# Reading a Cupin Surface, One Edit at a Time

Phe21 of the target is the residue to notice first: a large aromatic side chain in a loop, with a second one, Phe20, right beside it. Around this greasy pair lie very different neighbours. Arg35 and Arg115 carry positive charge, Glu64 carries negative charge, and Trp49, Tyr60 and Val62 offer more nonpolar surface. The target is an (S)-ureidoglycine aminohydrolase cupin domain-containing protein from unclassified Bradyrhizobium.

Target sequence: MNRLIAFRDCQVEPAINTPFFAELLSGDPTTTAWRLAKTDDGQVSSGFWSATPAKWRMDYKVWEFCQILEGTCVITPDGGLPQEFGPGDTFVCEPGLCGTWEVTSLLKKAFVVRRV

The binder is a 64-residue minibinder built from three helices.

Starting binder sequence: SLEAIAKRFFDEEELKAIKEDLLKIIGPGQGPSKEQLVEVVESLVKKGIIDEEKLEKLIKALKQ

Structure prediction before any mutation:
């Protein structure tokens, strides 16, 4: 197995899901996941994800890095202020983050998820 | 969908347990892969929460 994995070279059929396992607050989302690389033990996974506009409750039990590639989203921690992210923006959602995740225009992101 | 397939085999209590454990391995709003769903159900079988027969039925359904 090659230890260098270029996402542009991966030929993975995307998984399409509606509805997904989340508390949906608004919208009728279609989500697509490209699961492109993971560690042998499964503790870290990475790829691309996209979604049509929707809003849902989030309760992070994992560590997740996100880089927005297309579209826009708004993350609002409980008790905090909404923050908008667009193409090129990066952020981390840490375990214990509760609030709302909103896709405001067709979103594509790169992600890395680590189990805690 | 994987959620629709799971609903064919698991009752509300089992589905709640599956959803809770999936959140420990995927980001909120992200759907599981087939492998992640099987991993969670296998763990719940070992805990005695889900019968192994249901896991076998799930695996067969996922091959279709």
């Amino acid at each position: 197995m090659n230890r260098l994995i270029a996402f542009r070279d991966c030929q993975v059929e995307p998984a399409i899901n509606t509805p997904f396992f989340a508390e949906l607050l608004s919208g009728d989302p279609t989500t697509t996941a490209w699961r492109l690389a993971k560690t042998d033990d499964g503790q870290v996974s990475s790829g691309f994800w996209s979604a049509t506009p929707a809003k849902w409750r989030m309760d992070y039990k994992v560590w997740e890095f996100c880089q927005i590639l297309e579209g826009t989203c708004v993350i609002t921690p409980d008790g905090g202020l909404p923050q908008e992210f667009g193409p090129g923006d990066t952020f981390v959602c840490e375990p214990g983050l509760c609030g709302t995740w909103e896709v405001t225009s067709l979103l594509k992101k790169a992600f890395v998820v680590r189990r805690v | 969908s994987l959620e629709a397939i799971a609903k064919r085999f698991f009752d509300e209590e089992e589905l709640k347990a599956i959803k809770e454990d999936l959140l420990k391995i995927i980001g909120p709003g992200q759907g599981p892969s087939k492998e992640q769903l099987v991993e969670v159900v296998e763990s719940l079988v070992k805990k005695g929460i889900i019968d192994e027969e249901k896991l076998e039925k799930l695996i067969k359904a996922l091959k279709q």

In the starting design, Lys19 and Leu22 on helix 2 and Pro32 in the following loop all lay against target Phe21. Ile25, at the end of helix 2, rested on target Arg115, which also formed a salt bridge with binder Glu39 on helix 3. In the loop, Pro28 touched target Met58 and Tyr60, the backbone of Gly31 hydrogen-bonded to target Arg35, and Ser33 sat against that same arginine.

Structures and outcomes alike were computed, and no effect described here has been checked by experiment. Each variant is compared with the parent sequence, meaning the best design up to that point. Try to guess each result from the heading before reading on.

## Glycine 27 to proline

This edit changed glycine 27 to proline, in the loop after helix 2, and the variant was predicted to bind better than the parent sequence. Glycine, with no side chain, had only brushed target Val62, Glu64 and Val113. Proline made fuller contact with all three and also reached Tyr60. The likely reason is the added nonpolar surface, which suits a patch containing valines and a tyrosine. Pro27 became part of the parent sequence.

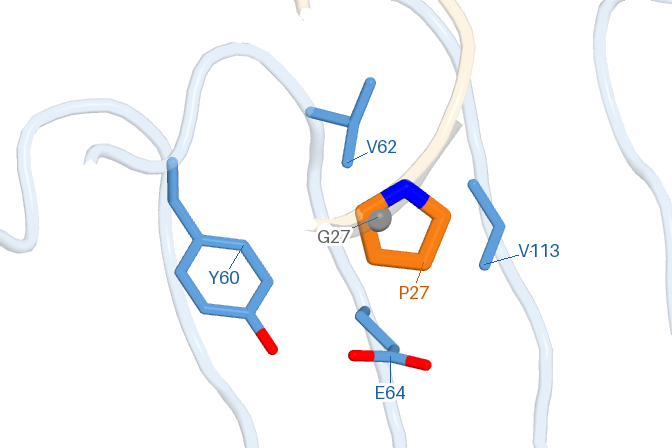
Glycine 27 to proline, with the old side chain in gray, the new one in orange and target residues Tyr60, Val62, Glu64 and Val113 in blue. The close-ups each come from a single predicted structure, whose polar contacts are dashed; the description keeps to bonds found in a majority of the models.

## Leucine 2 to threonine, isoleucine 25 to tyrosine, glycine 29 to tyrosine, proline 32 to asparagine

Four edits were made together: leucine 2 to threonine on helix 1, isoleucine 25 to tyrosine on helix 2, and glycine 29 to tyrosine and proline 32 to asparagine in the loop. Together they were predicted to weaken binding by a large margin. In the parent sequence, Ile25 rested on target Arg115, while the other three made only slight contacts, Leu2 with Asn17, Gly29 with Ala22, Thr31, Trp49 and Trp56, and Pro32 with Asn17 and Arg35. In the variant, the model could not place any of the four new residues reliably against the target, so there were no new contacts to interpret. Nor can the loss be assigned to any one edit. The parent sequence was unchanged.

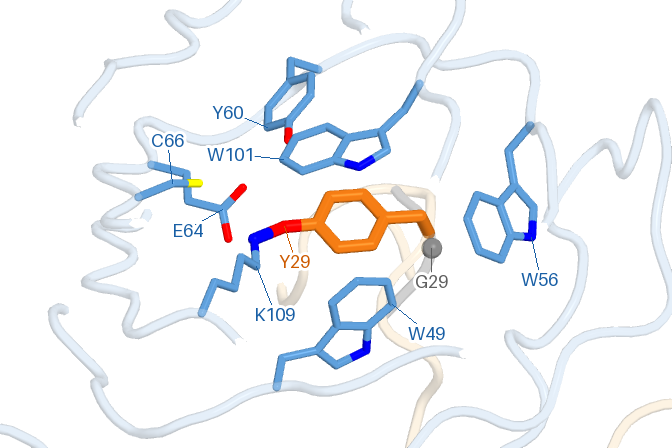
Glycine 29 to tyrosine, shown with target residues Trp49, Trp56, Tyr60, Glu64, Cys66, Trp101 and Lys109.

## Glutamine 30 to glutamate

Glutamine 30, also in the loop, was changed to glutamate, and the variant was expected to have about the same affinity as the parent sequence. Glutamine had lain against target Trp49, and glutamate did too. The new negative charge formed a salt bridge with target Lys109 but also came close to Glu64, which has the same charge. Attraction and repulsion may roughly have cancelled. Gln30 stayed in the parent sequence.

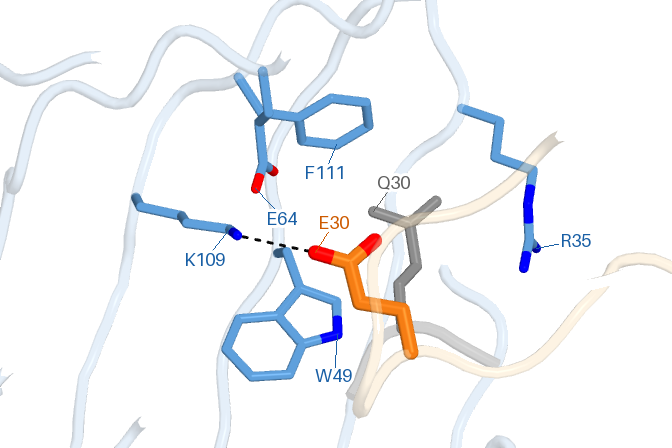
Glutamine 30 to glutamate, shown with target residues Arg35, Trp49, Glu64, Lys109 and Phe111.

## Glutamate 3 to arginine, leucine 15 to arginine, isoleucine 26 to valine, serine 33 to asparagine

This variant combined glutamate 3 to arginine on helix 1, leucine 15 to arginine on helix 2, and isoleucine 26 to valine and serine 33 to asparagine in the loop. It was predicted to bind worse. The clearest change was at position 3: glutamate had lain against target Phe20 and Phe21, whereas arginine only skimmed Pro19 and Phe20. Residue 15 had no lasting target contact before or after, residue 26 kept a light touch on Val62, and residue 33 stayed against Arg35. The reduced contact with the phenylalanines may have contributed, but the four edits were not separated here. None was carried forward.

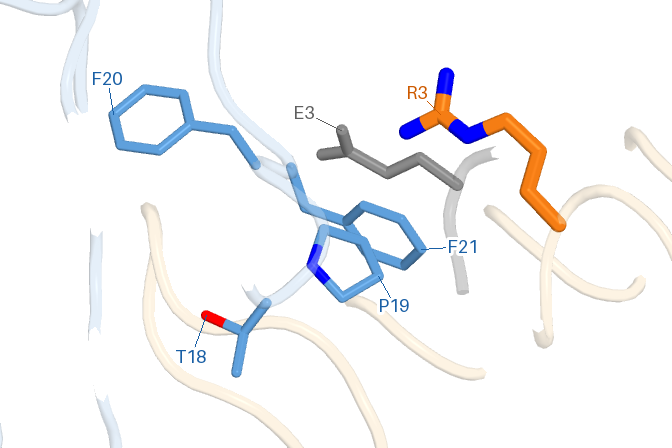
Glutamate 3 to arginine, shown with target residues Thr18, Pro19, Phe20 and Phe21.

## Glutamate 3 to aspartate

Here glutamate 3 alone was changed to aspartate, and binding was predicted to be about the same. Aspartate keeps the negative charge on a shorter side chain. Contact with target Phe21 disappeared and only a light touch on Phe20 remained. That loss evidently counted for little in the prediction, which is a caution against blaming the previous result on lost contact at this position. The parent sequence kept Glu3.

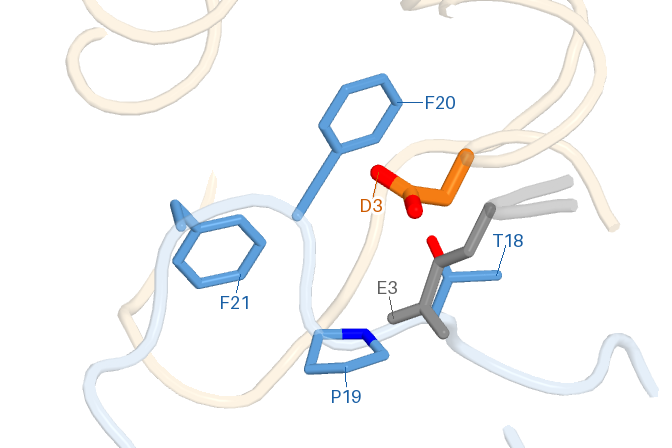
Glutamate 3 to aspartate, shown with target residues Thr18, Pro19, Phe20 and Phe21.

## Glutamine 30 to methionine

Glutamine 30 was changed to methionine, and this was expected to enhance affinity. The glutamine had lain against target Trp49. Methionine kept that contact, added Phe111, and its backbone hydrogen-bonded to Trp49. Elsewhere, Leu2 came to rest on Phe21, and Lys19 gained contact with Phe20, including a hydrogen bond from its side chain to the backbone there. A nonpolar side chain probably suits these two aromatic residues better than a polar one. The edit was kept, so the parent sequence now had Pro27 and Met30.

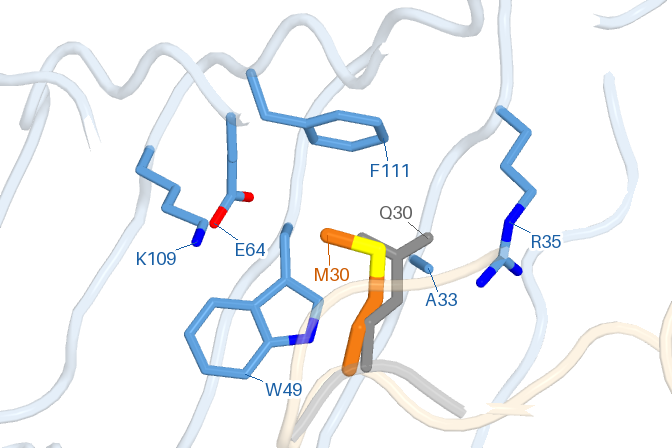
Glutamine 30 to methionine, shown with target residues Ala33, Arg35, Trp49, Glu64, Lys109 and Phe111.

## Alanine 6 to valine, leucine 22 to valine, leucine 23 to alanine, glycine 31 to serine

Four edits arrived together: alanine 6 to valine on helix 1, leucine 22 to valine and leucine 23 to alanine on helix 2, and glycine 31 to serine in the loop. The combination was predicted to strengthen binding. Residue 6 moved its contact from target Phe21 to Phe20, and residue 22 stayed on Phe21. Residue 23 had slight contact with Asp59, Lys61 and Val62, of which only the touch on Lys61 remained. Serine 31 kept the backbone hydrogen bond to Arg35 and added contact with Asn17.

There were losses too: Leu2 left Phe21, Leu15 left Phe20, and the backbone of Met30 no longer hydrogen-bonded to Trp49. The small polar serine is a reasonable match for Asn17, but the gain belongs to the set, not to any single member. All four edits joined the parent sequence.

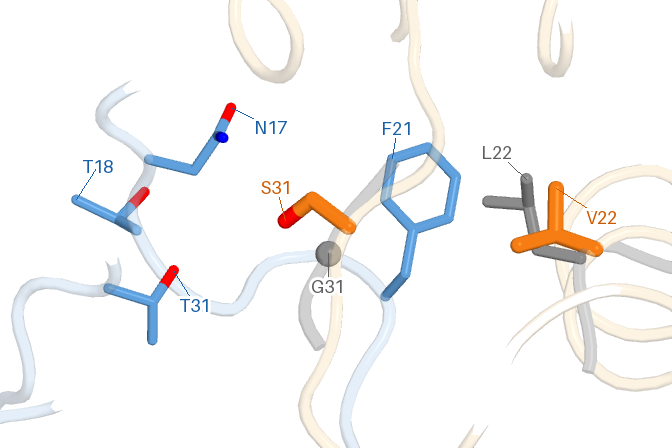
Glycine 31 to serine and leucine 22 to valine, shown with target residues Asn17, Thr18, Phe21 and Thr31.

## Isoleucine 25 to valine

Isoleucine 25, at the end of helix 2, became valine, with no real change in predicted binding. Both side chains rested on target Arg115. On helix 1, Glu3 shifted from Thr18 and Phe20 to Phe21, Leu2 gained Phe20 and Lys7 lost it. Valine is only slightly smaller and equally nonpolar, which fits the flat result. Ile25 was retained.

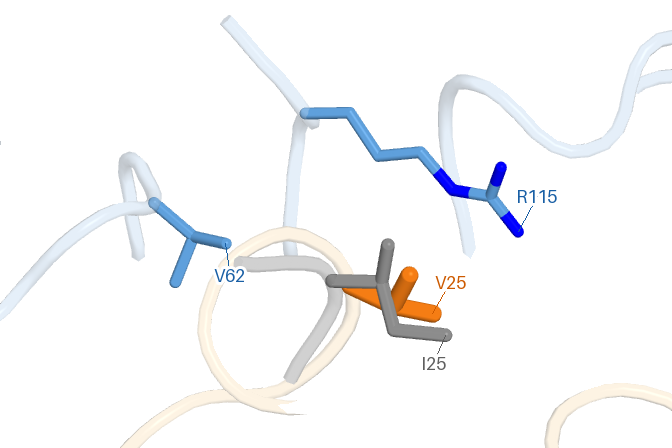
Isoleucine 25 to valine, shown with target residues Val62 and Arg115.

## Alanine 4 to glycine

Alanine 4, on helix 1, was changed to glycine, and affinity was expected to stay about the same. Neither residue had a lasting contact with the target, so little was at stake directly. The hydrogen bond between binder Glu3 and target Thr18 was lost, without visible cost. The parent sequence kept Ala4.

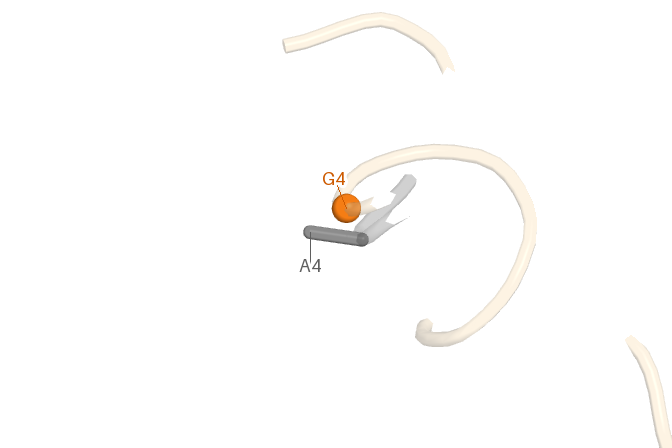
Alanine 4 to glycine, where no target residue is close enough to be drawn.

## Proline 28 to tryptophan

Proline 28, in the loop, was changed to tryptophan, and the variant was predicted to bind far worse. Proline had touched target Met58 and Tyr60; tryptophan kept Met58 but lost Tyr60. Tryptophan is much larger, and this spot may not have room for it. One lost contact does not by itself explain so large a drop. Pro28 remained.

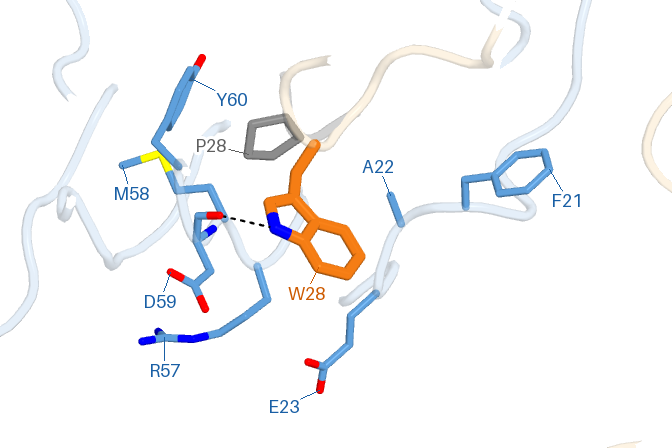
Proline 28 to tryptophan, shown with target residues Phe21, Ala22, Glu23, Arg57, Met58, Asp59 and Tyr60.

## Isoleucine 26 to valine

Isoleucine 26, in the loop, was changed to valine by itself, and the prediction was essentially level with the parent sequence. Each side chain made only a slight contact with target Val62. The swap exchanged one nonpolar residue for a slightly smaller one at the edge of the interface, so a small effect is unsurprising. Ile26 stayed.

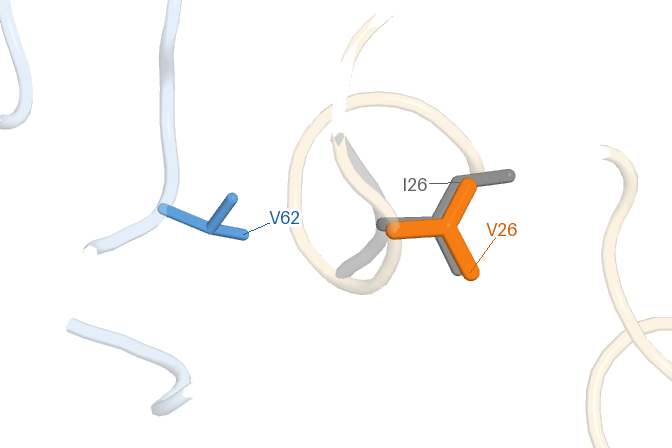
Isoleucine 26 to valine, shown with target residue Val62.

## Serine 1 to aspartate

Serine 1, ahead of helix 1, was changed to aspartate, and this was expected neither to help nor to hurt. Serine had no lasting target contact, while aspartate hydrogen-bonded to target Thr18. In exchange, Glu3 gave up its own hydrogen bond to Thr18 and moved from Phe20 to Phe21; Leu2 gained Phe20 and Lys7 lost it. One partner for Thr18 seems to have replaced another. Ser1 was kept.

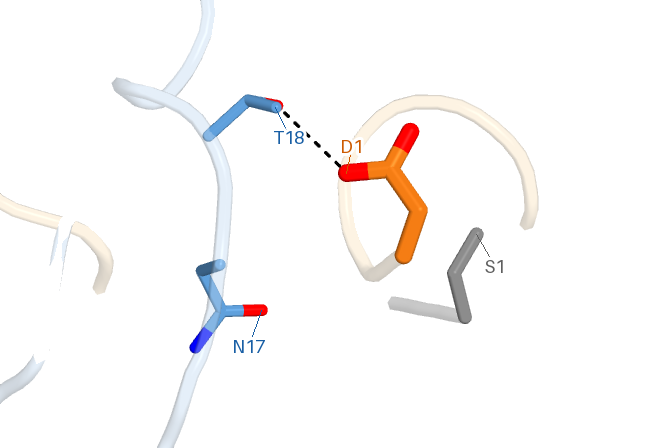
Serine 1 to aspartate, shown with target residues Asn17 and Thr18.

## Lysine 7 to glutamine

Lysine 7, on helix 1, was changed to glutamine, and predicted binding was again about the same. Both residues lay against target Phe20, although the hydrogen bond between Glu3 and Thr18 was lost. The positive charge at position 7 therefore appears unimportant to the prediction. The parent sequence kept Lys7.

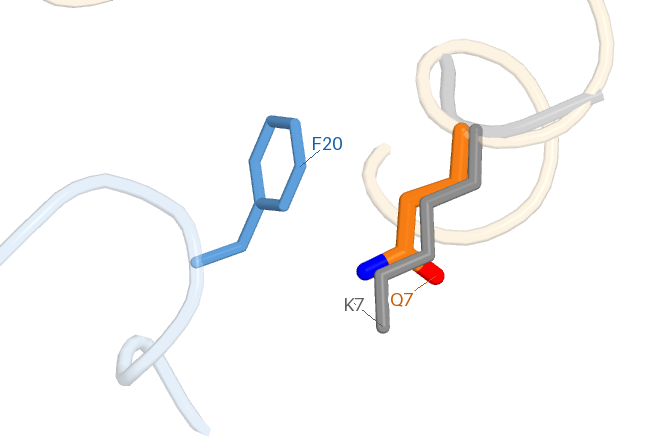
Lysine 7 to glutamine, shown with target residue Phe20.

## Valine 22 to isoleucine

Valine 22, on helix 2, was changed to isoleucine, and the variant was predicted to bind about as well as the parent sequence. Both rested on target Phe21. Both are nonpolar and similar in shape, so the aromatic ring was served equally well. Val22 remained.

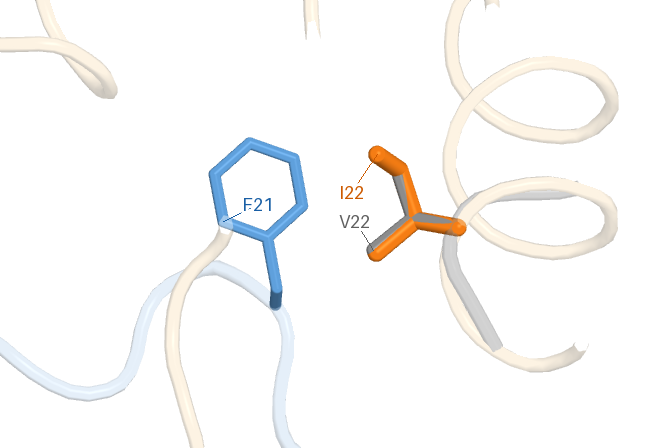
Valine 22 to isoleucine, shown with target residue Phe21.

## Leucine 37 to glutamate

Leucine 37, on helix 3, was changed to glutamate, and this was expected to reduce affinity. Leucine had made slight contact with target Phe21; glutamate made no lasting contact at all. The bond between Glu3 and Thr18 also vanished, but other variants lost it without penalty. A charged side chain is probably a poor replacement for a nonpolar one beside a phenylalanine. Leu37 was kept.

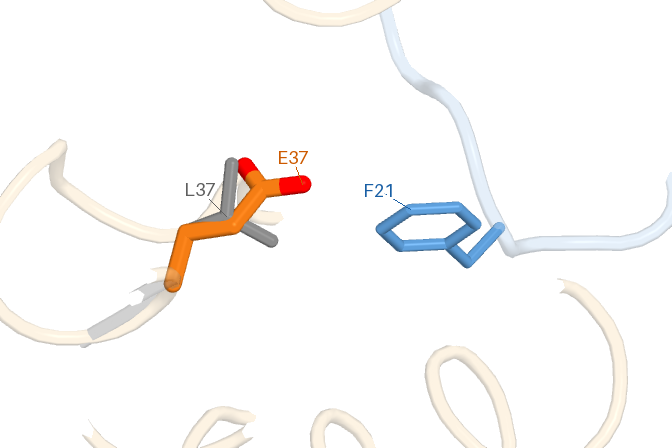
Leucine 37 to glutamate, shown with target residue Phe21.

## Methionine 30 to alanine

Methionine 30 was changed to alanine, and the predicted binding hardly moved. Methionine had lain against target Trp49 and Phe111, while alanine only grazed Phe21 and Trp49. Much of the contact was gone, yet the prediction held, perhaps because alanine is still nonpolar. Met30 stayed in the parent sequence.

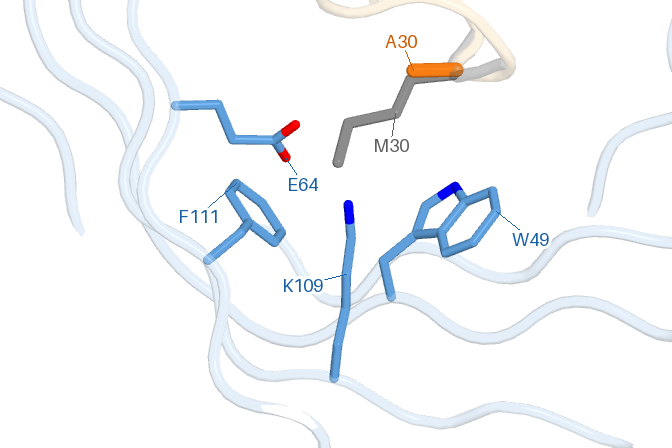
Methionine 30 to alanine, shown with target residues Trp49, Glu64, Lys109 and Phe111.

## Glutamate 3 to aspartate, isoleucine 18 to methionine, isoleucine 26 to asparagine, proline 27 to leucine

The edits here were glutamate 3 to aspartate, isoleucine 18 to methionine on helix 2, and isoleucine 26 to asparagine and proline 27 to leucine in the loop. Together they were expected to hurt binding badly. Aspartate 3 kept its contacts with target Thr18 and Phe20, and residue 18 still made slight contact with Phe21. Asparagine 26 grazed Arg35 as well as Val62. Leucine 27 held on to Glu64 and Val113 and gained Phe111, but lost Tyr60 and Val62. Lys7 and Lys19 also left Phe20, while Met30 gained Arg35. The loop edits are the likelier suspects, since position 3 had tolerated aspartate alone, but the test does not separate them. The parent sequence stood.

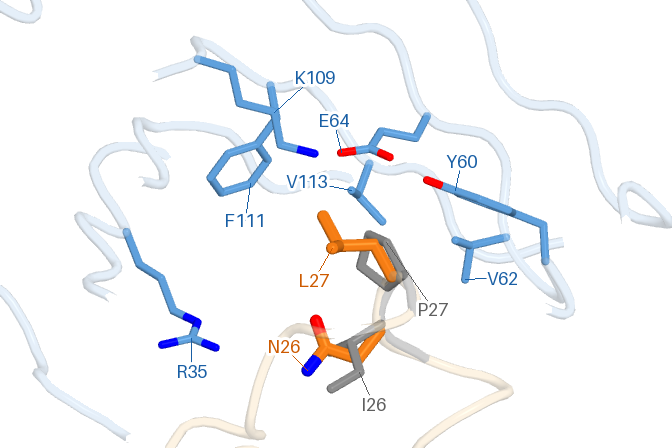
Proline 27 to leucine and isoleucine 26 to asparagine, shown with target residues Arg35, Tyr60, Val62, Glu64, Lys109, Phe111 and Val113.

## The overall best

The best design was the parent sequence as it stood after alanine 6 to valine and its three companion edits. It also carried Pro27 and Met30, and it was predicted to bind far better than the starting design.

Final binder sequence: SLEAIVKRFFDEEELKAIKEDVAKIIPPGMSPSKEQLVEVVESLVKKGIIDEEKLEKLIKALKQ

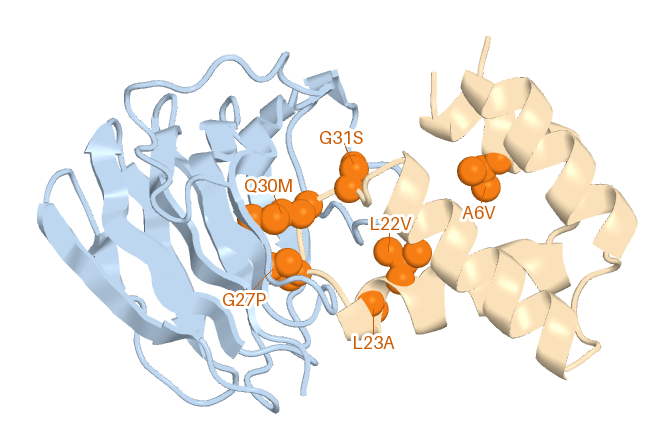
The whole final complex, with the target in pale blue, the binder in pale orange and the side chains that differ from the start as orange spheres.

## What this target wants from a binder

The predictions favor a nonpolar face against target Phe20 and Phe21. Position 22 accepted valine or isoleucine equally, and position 37 favored leucine over glutamate. Position 6 carried valine in the best design, though that edit was never tested alone.

The loop needs the most care. Proline was favored over glycine at position 27, near Tyr60, Val62 and Val113, and proline was strongly favored over tryptophan at position 28. At position 30, beside Trp49, methionine was favored over glutamine; alanine did about as well as methionine, so nonpolar character seems to matter more than size. Serine 31 touched Asn17 and kept the backbone bond to Arg35, but its benefit was never isolated.

For target Arg115, the model supports a nonpolar residue at position 25, isoleucine or valine, together with the salt bridge from Glu39, which no variant tested. Positions 1, 4 and 7 tolerated the single changes tried, as did position 3 with aspartate.

What the predictions advise against is a bulky aromatic at position 28 and a charge at position 37. Tyrosine at 25 or 29, arginine at 3, and asparagine at 26 or leucine at 27 deserve suspicion only, because each appeared in a losing group whose members were not separated.